Engineer: The target is a DUF2283 domain-containing protein from Paenibacillus: MIKYTYDRRILSIQETAAGRDVEFQIEFHEDNGLEAGLLDIQRQFDNNEVITDVMFYSYPHRKHLVVVRQDFYIDFVLALMKQRLLLSVQWE

The starting nanobody, numbered sequentially along its chain, is: QVQLQESGGGLVQAGGSLRLSCVASGRNASLNQAVWFRQAPGKERKFVAAIARVSTLYAESVKGRFTISRDNAKNTVHLQMNSLKPEDTAVYYCHSEDMRRKVEYWGKGTQVTVSS

Predicted structure:
């Protein structure tokens, strides 16, 4: 099982299981430029050939919904870490 | 192609309730995500609520009063609107995005009018 931590003053992350997908709700609490990291992740996933692996939806007030197929769960979490949106990632 | 059709709009007194429906039809009409927007006269369209397969998101102005839900067997998304206010008066649009095909679908809208 993979676990991660983040600064809750800066962003919120909620996971919801939805069949073979995990739905991430990510909200940035400040306009501090960190949303650009999520856009970079979107570009990385949009450049692959596997259809509907990770889907990104953006809403007003810095709210985002990311639908991640289970096969790409670890890839998405590590992408968040690479963009410095997480503080730590570990196995448990 | 997917076609979206809204229904359930009308005239209601402040404090009242309405339930909007959005039915998706056409080839492969299953929706991964759906959104309600609204547009008051002379203003830009504004986000109201979104639903994925399970997760929901709401604009702050409607949180606690509106509930978005879906019936996947009928390819239908609903917006339950309670405690309606005159500022909720708008045309309400159903929207969905097919990220694989890079296409957007919009309904024609349904009018909601809230009298004081």
């Amino acid at each position: 099982m993979i676990k991660y931590t983040y600064d809750r003053r800066i962003l919120s992350i909620q996971e919801t299981a939805a069949g073979r997908d995990v739905e991430f709700q990510i909200e940035f609490h400040e306009d501090n430029g960190l949303e650009a990291g999520l856009l970079d992740i979107q570009r990385q996933f949009d450049n692959n050939e596997v259809i509907t692996d990770v889907m990104f939806y953006s809403y007003p007030h810095r709210k985002h919904l990311v639908v991640v197929r289970q096969d790409f769960y670890i890839d998405f979490v590590l992408a968040l870490m690479k963009q410095r949106l997480l503080l730590s990632v570990q196995w448990e | 192609q997917v076609q979206l059709q809204e229904s359930g709009g009308g005239l209601v007194q402040a404090g009242g309730s309405l339930r909007l429906s959005c039915v998706a039809s056409g080839r492969n009409a299953s929706l991964n995500q759906a959104v309600w927007f609204r547009q008051a006269p002379g203003k830009e369209r504004k986000f109201v609520a979104a639903i994925a397969r399970v997760s929901t998101l709401y604009a702050e102005s409607v949180k606690g009063r509106f509930t978005i839900s879906r019936d996947n067997a009928k390819n239908t998304v609903h917006l339950q609107m309670n405690s309606l206010k005159p500022e909720d008066t708008a045309v309400y649009y159903c929207h969905s995005e097919d990220m694989r095909r890079k296409v957007e679908y919009w309904g024609k809208g349904t009018q909601v009018t809230v009298s004081s």

Analyst: All structures and binding changes here are computed predictions, unconfirmed by measurement.

Engineer: What happens with aspartate in place of Ser55 and proline in place of Leu57 in the binder's CDR2, plus aspartate in place of Glu97 in CDR3?

Analyst: The predicted effect is strongly negative, and no reliable pose emerges. In the parent, Ser55 hydrogen-bonds to target Glu23, while Leu57 rests against target Gln25, Tyr59 and Lys63. Aspartate may repel Glu23 and proline may distort the backbone, but their effects can't be separated.

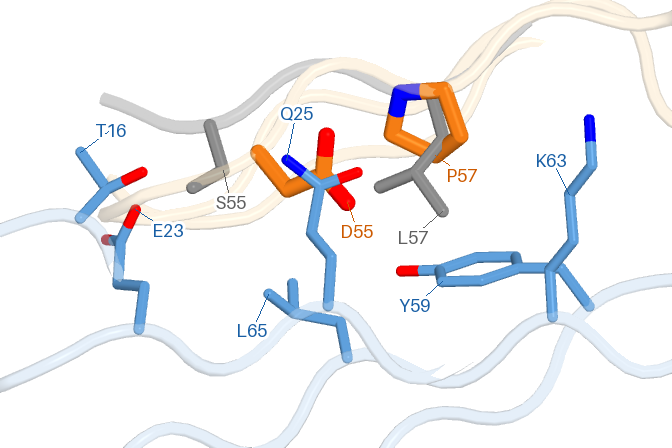
Aspartate in place of Ser55 and proline in place of Leu57, overlaid on the parent's pose, with old side chains gray, new ones orange and target residues, including Glu23 and Tyr59, blue. Each close-up shows one of several predicted models, with close polar atoms joined by dashes; the description keeps to bonds found in a majority of the models.

Engineer: How about proline in place of Gln33, lysine in place of Thr56 and phenylalanine in place of Arg100, one in each CDR?

Analyst: This mutant is predicted to be very harmful. The parent's Gln33 and Arg100 hydrogen-bond to target Tyr59 and Thr52, respectively. Neither replacement side chain can do that, though without a dependable pose the cause is uncertain.

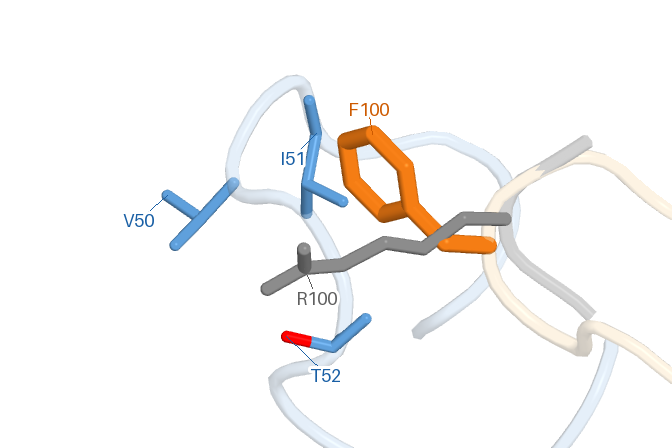
Phenylalanine in place of Arg100, overlaid near target Ile51 and Thr52.

Engineer: And isoleucine in place of Arg53 in CDR2, alone?

Analyst: That is predicted to be harmful. Isoleucine keeps the backbone hydrogen bond to target Glu23 and touches target Ala18 and Asp21, but arginine's salt bridge to Asp21 disappears. The nonpolar contact probably doesn't repay that loss.

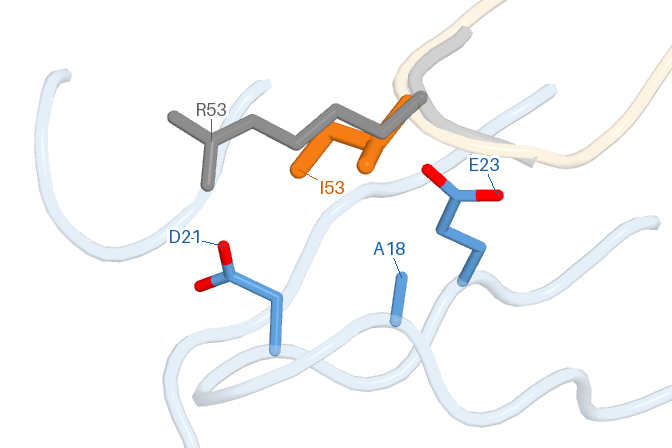
Isoleucine in place of Arg53, with target Ala18, Asp21 and Glu23.

Engineer: What of glutamine in place of Ala52, glutamate in place of Ser55 and serine in place of Glu97?

Analyst: Together they have a large negative predicted effect, with no trustworthy placement. The parent's Ala52 sits against target Leu65, where glutamine may not fit. Glutamate would also bring a like charge toward target Glu23.

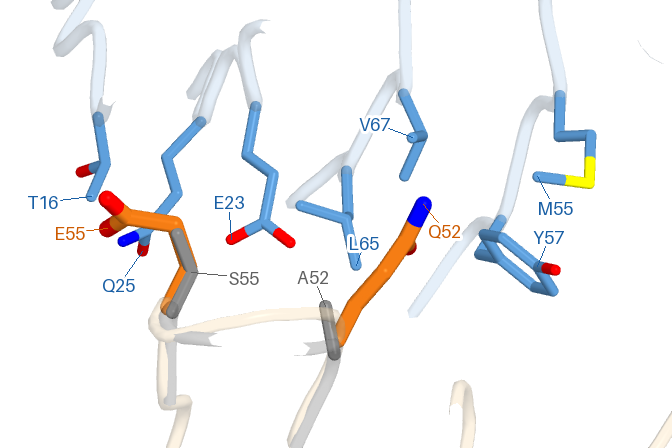
Glutamate in place of Ser55 and glutamine in place of Ala52, overlaid near target Glu23 and Leu65.

Engineer: Suppose we put leucine in place of Asn32, leucine in place of Ala52 and isoleucine in place of Leu57?

Analyst: The prediction is strongly negative, and the pose is unresolved. Asn32, in CDR1, only grazes target Tyr57 in the parent. Added bulk against target Leu65 or altered branching beside target Tyr59 could be responsible, but no edit is isolated.

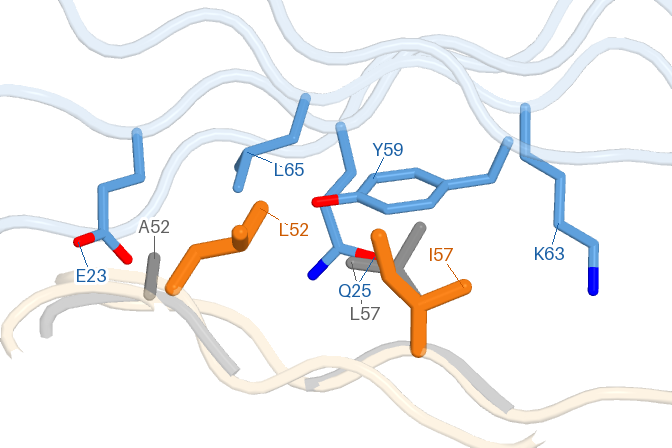
Isoleucine in place of Leu57 and leucine in place of Ala52, overlaid near target Tyr59 and Leu65.

Engineer: Within CDR2, what about tryptophan in place of Ala50, lysine in place of Arg53 and glycine in place of Ser55?

Analyst: These are predicted to be very harmful, leaving no convincing complex. The parent's Ala50 lies against target Tyr59, so tryptophan may crowd that ring. Glycine could also loosen the backbone that bonds to target Glu23.

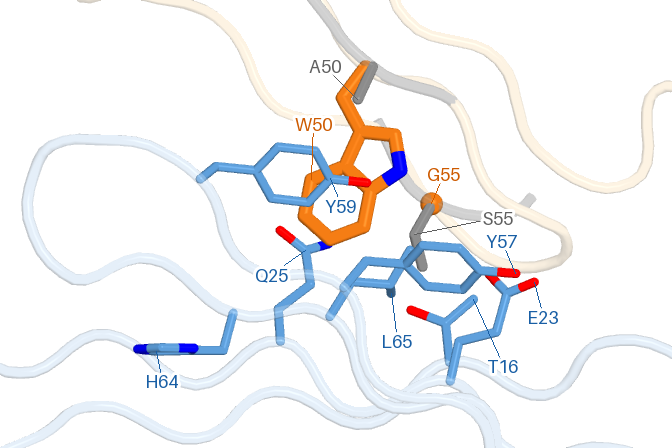
Glycine in place of Ser55 and tryptophan in place of Ala50, overlaid near target Glu23 and Tyr59.

Engineer: What does lysine in place of Met99 do in CDR3?

Analyst: It is predicted to be helpful, and this mutant becomes the parent. Like methionine, lysine lies along target Met55 and Tyr57, but it adds a hydrogen bond to the backbone of target Phe56. A long hydrocarbon stem with a donor at its tip seems to suit this spot. Elsewhere, binder Glu60 gains a salt bridge to target Lys63.

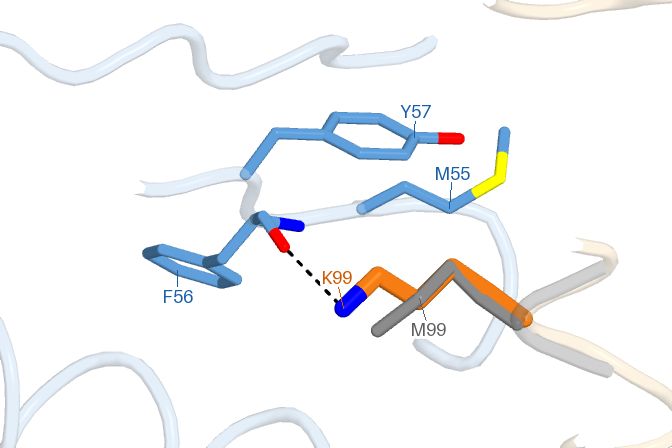
Lysine in place of Met99, with target Met55, Phe56 and Tyr57.

Engineer: And alanine in place of Ser55?

Analyst: The predicted effect is positive, so the edit carries forward. The hydroxyl's bond to target Glu23 goes, while the backbone bond to it and the packing against Glu23 and Gln25 remain. Binder Val35 now meets target Tyr59, Ala52 meets target Glu23, and Thr56 gains a backbone hydrogen bond with target Gln25, although Tyr58 loses one with target Lys63. The smaller side chain may let CDR2 settle against the target strand.

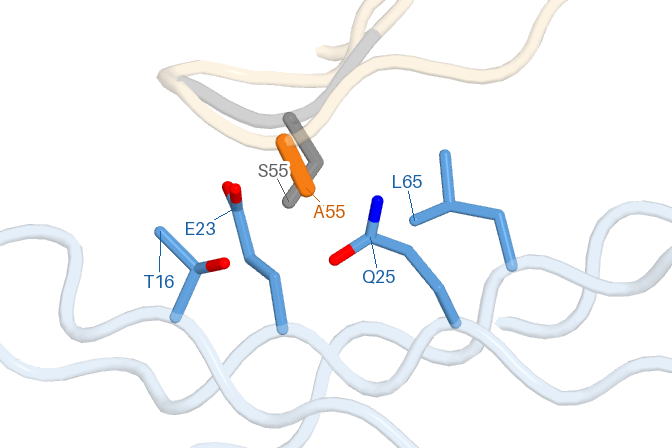
Alanine in place of Ser55, with target Glu23 and Gln25.

Engineer: How about isoleucine in place of Val54, serine in place of Leu57 and asparagine in place of Lys99?

Analyst: That combination is predicted to be very harmful. Isoleucine preserves valine's contacts, but serine loses target Gln25 and Leu65, and asparagine loses target Met55 while still bonding to Phe56. The pose shifts, and binder Gln33 and Val35 lose their contacts with target Tyr59. The shorter side chains plausibly leave too little packing.

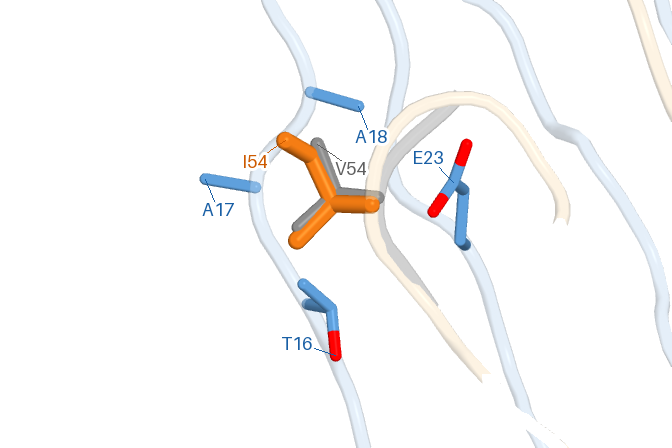
Isoleucine in place of Val54, with target Thr16, Ala18 and Glu23.

Engineer: What about proline in place of Asn32, valine in place of Gln33 and proline in place of Thr56?

Analyst: The set is predicted to be helpful, and all three enter the parent. Val33 stays against target Tyr57 but gives up the hydrogen bond to Tyr59, Pro32 only brushes Tyr57, and Pro56 retains the backbone bond with target Gln25. Binder Leu57 and Glu60 gain packing against target Lys63, as does Arg100 against target Met55. The prolines may stiffen the loops, though no single edit can take the credit.

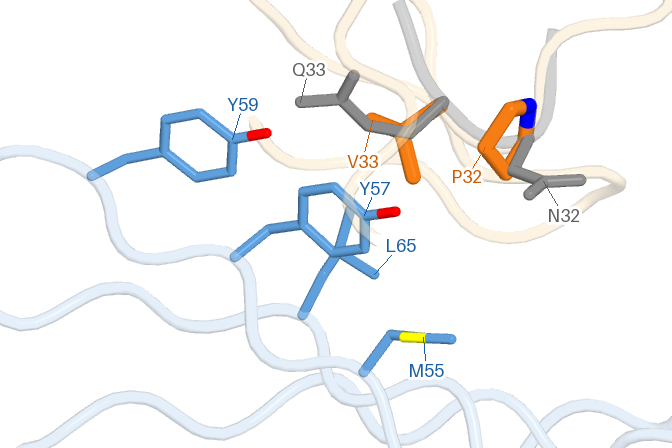
Valine in place of Gln33 and proline in place of Asn32, with target Met55, Tyr57 and Tyr59.

Engineer: And leucine in place of Ala50, valine in place of Pro56 and glutamine in place of Leu57?

Analyst: A large negative effect is predicted. Leu50 reaches target Leu65 and Val56 keeps the backbone bond, but Gln57 makes only faint contacts where leucine nestles among target Gln25, Tyr59, Lys63, His64 and Leu65. Binder Glu60 also loses its salt bridge. Losing that nonpolar packing may contribute, as may the bulk at position 50.

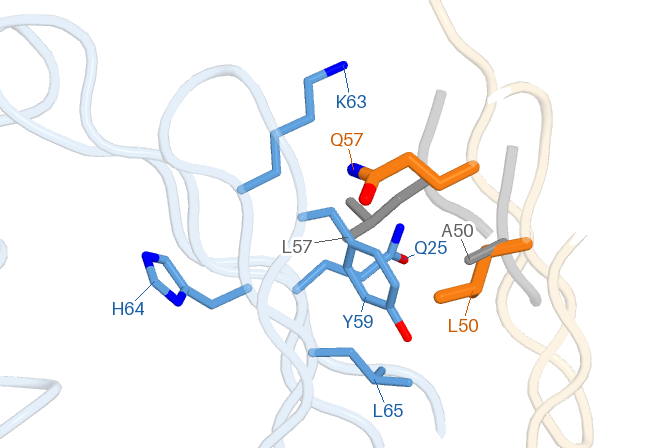
Glutamine in place of Leu57 and leucine in place of Ala50, with target Gln25, Tyr59 and Leu65.

Engineer: What follows from leucine in place of Ala50, histidine in place of Ala52 and tyrosine in place of Ala55?

Analyst: They are predicted to be very harmful, with no credible pose. All three alanines lie directly against the target's strands in the parent, so larger side chains probably hold CDR2 away.

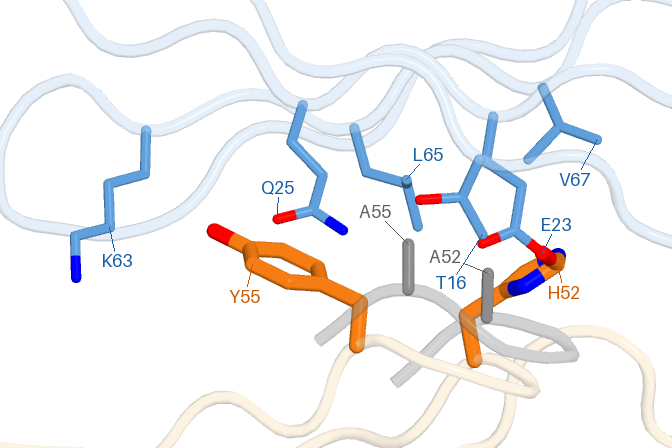
Tyrosine in place of Ala55 and histidine in place of Ala52, overlaid near target Glu23, Gln25 and Leu65.

Engineer: How does phenylalanine in place of Val35, in CDR1, fare?

Analyst: Its predicted effect is strongly negative. The ring keeps valine's contact with target Tyr59 and adds Tyr57, so the contacts don't explain the result. It may simply be too large.

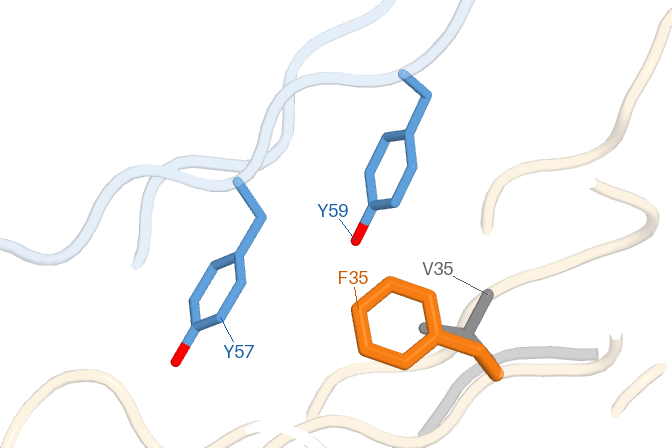
Phenylalanine in place of Val35, with target Tyr57 and Tyr59.

Engineer: And leucine in place of Ala50 by itself?

Analyst: Even alone, it is predicted to be very harmful. It still touches target Tyr59, but binder Leu57 and Glu60 lose their packing against target Lys63, suggesting that leucine wedges the surfaces apart. This edit could account for much of the harm in both earlier mutants containing it.

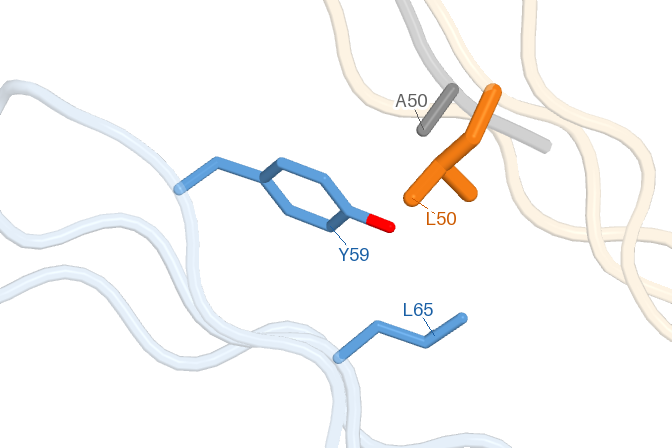
Leucine in place of Ala50, with target Tyr59 and Leu65.

Engineer: What about serine in place of Ala59 in CDR2?

Analyst: It is predicted to be harmless, with no clear gain, so the parent stays. Alanine has no persistent target contact and serine merely skims target Lys63, which probably leaves little to change.

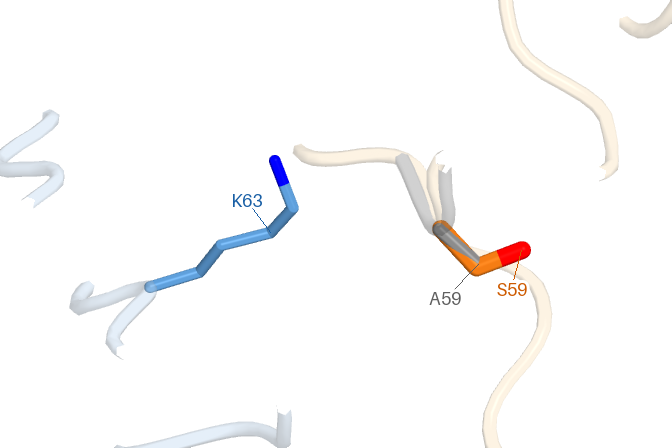
Serine in place of Ala59, with target Lys63.

Engineer: And isoleucine in place of Ala52?

Analyst: The predicted effect is negative. Isoleucine keeps target Glu23 and Leu65 and reaches Val67, but binder Leu57 loses contact with target Gln25. Extra bulk here seems to cost a neighbor its fit.

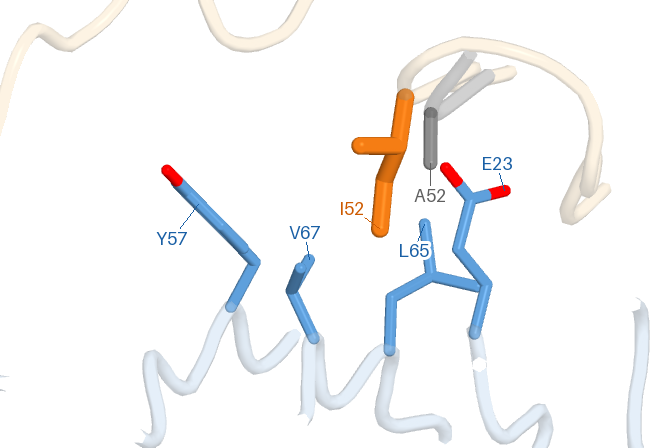
Isoleucine in place of Ala52, with target Glu23, Leu65 and Val67.

Engineer: What does arginine in place of Ala55 do?

Analyst: It is predicted to be very harmful. Arginine hydrogen-bonds to target Thr16 and makes a backbone bond with Gln25, but binder positions 54 and 55 both lose their backbone bonds to target Glu23. Ala52 also parts from target Glu23 and Leu65. Although its charge complements Glu23, its size apparently disrupts the backbone pairing.

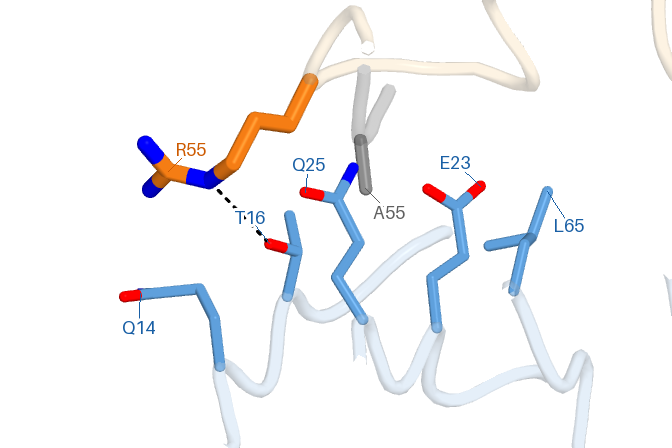
Arginine in place of Ala55, with target Thr16, Glu23 and Gln25.

Engineer: How about phenylalanine in place of Val33, glutamate in place of Tyr58 and phenylalanine in place of Lys99?

Analyst: The predicted effect is strongly negative, and the binder can't be placed reliably. The parent's Val33 and Lys99 both touch target Tyr57, where two new rings might collide, and phenylalanine lacks lysine's donor for target Phe56. Tyr58 only grazes target Lys63, but its replacement could matter too.

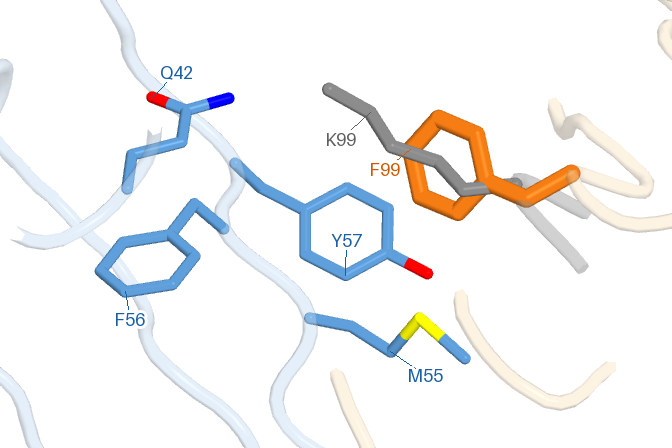
Phenylalanine in place of Lys99, overlaid near target Met55, Phe56 and Tyr57.

Engineer: Which design comes out best overall?

Analyst: The one with proline in place of Asn32, valine in place of Gln33, alanine in place of Ser55, proline in place of Thr56 and lysine in place of Met99. It is predicted to bind far better than the starting nanobody: QVQLQESGGGLVQAGGSLRLSCVASGRNASLPVAVWFRQAPGKERKFVAAIARVAPLYAESVKGRFTISRDNAKNTVHLQMNSLKPEDTAVYYCHSEDKRRKVEYWGKGTQVTVSS

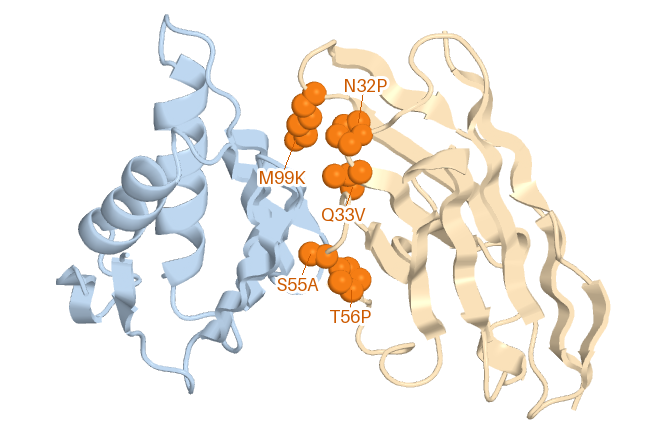
The final complex, with the target pale blue, the binder pale orange and side chains that differ from the start as orange spheres.

Engineer: What does this target want from a binder?

Analyst: The predictions favor a close-fitting CDR2 that makes backbone hydrogen bonds with target Glu23 and Gln25. That goes with alanines at binder positions 50, 52 and 55, arginine over isoleucine at 53, and leucine at 57 among target Gln25, Tyr59 and Leu65. Around this core, binder Val33 and Val35 meet target Tyr57 and Tyr59, framework Phe47 covers target Tyr59 and Pro60, and Lys99 bonds to the backbone of target Phe56. Binder Glu60 and Arg100 pair with target Lys63 and Asp53. Pro32, Val33 and Pro56 are supported only as a group.

The predictions disfavor added bulk at binder positions 35, 50, 52 and 55, even when it brings new contacts. Acidic residues at 55 and polar ones at 57 also look unfavorable, though that evidence comes only from combined edits.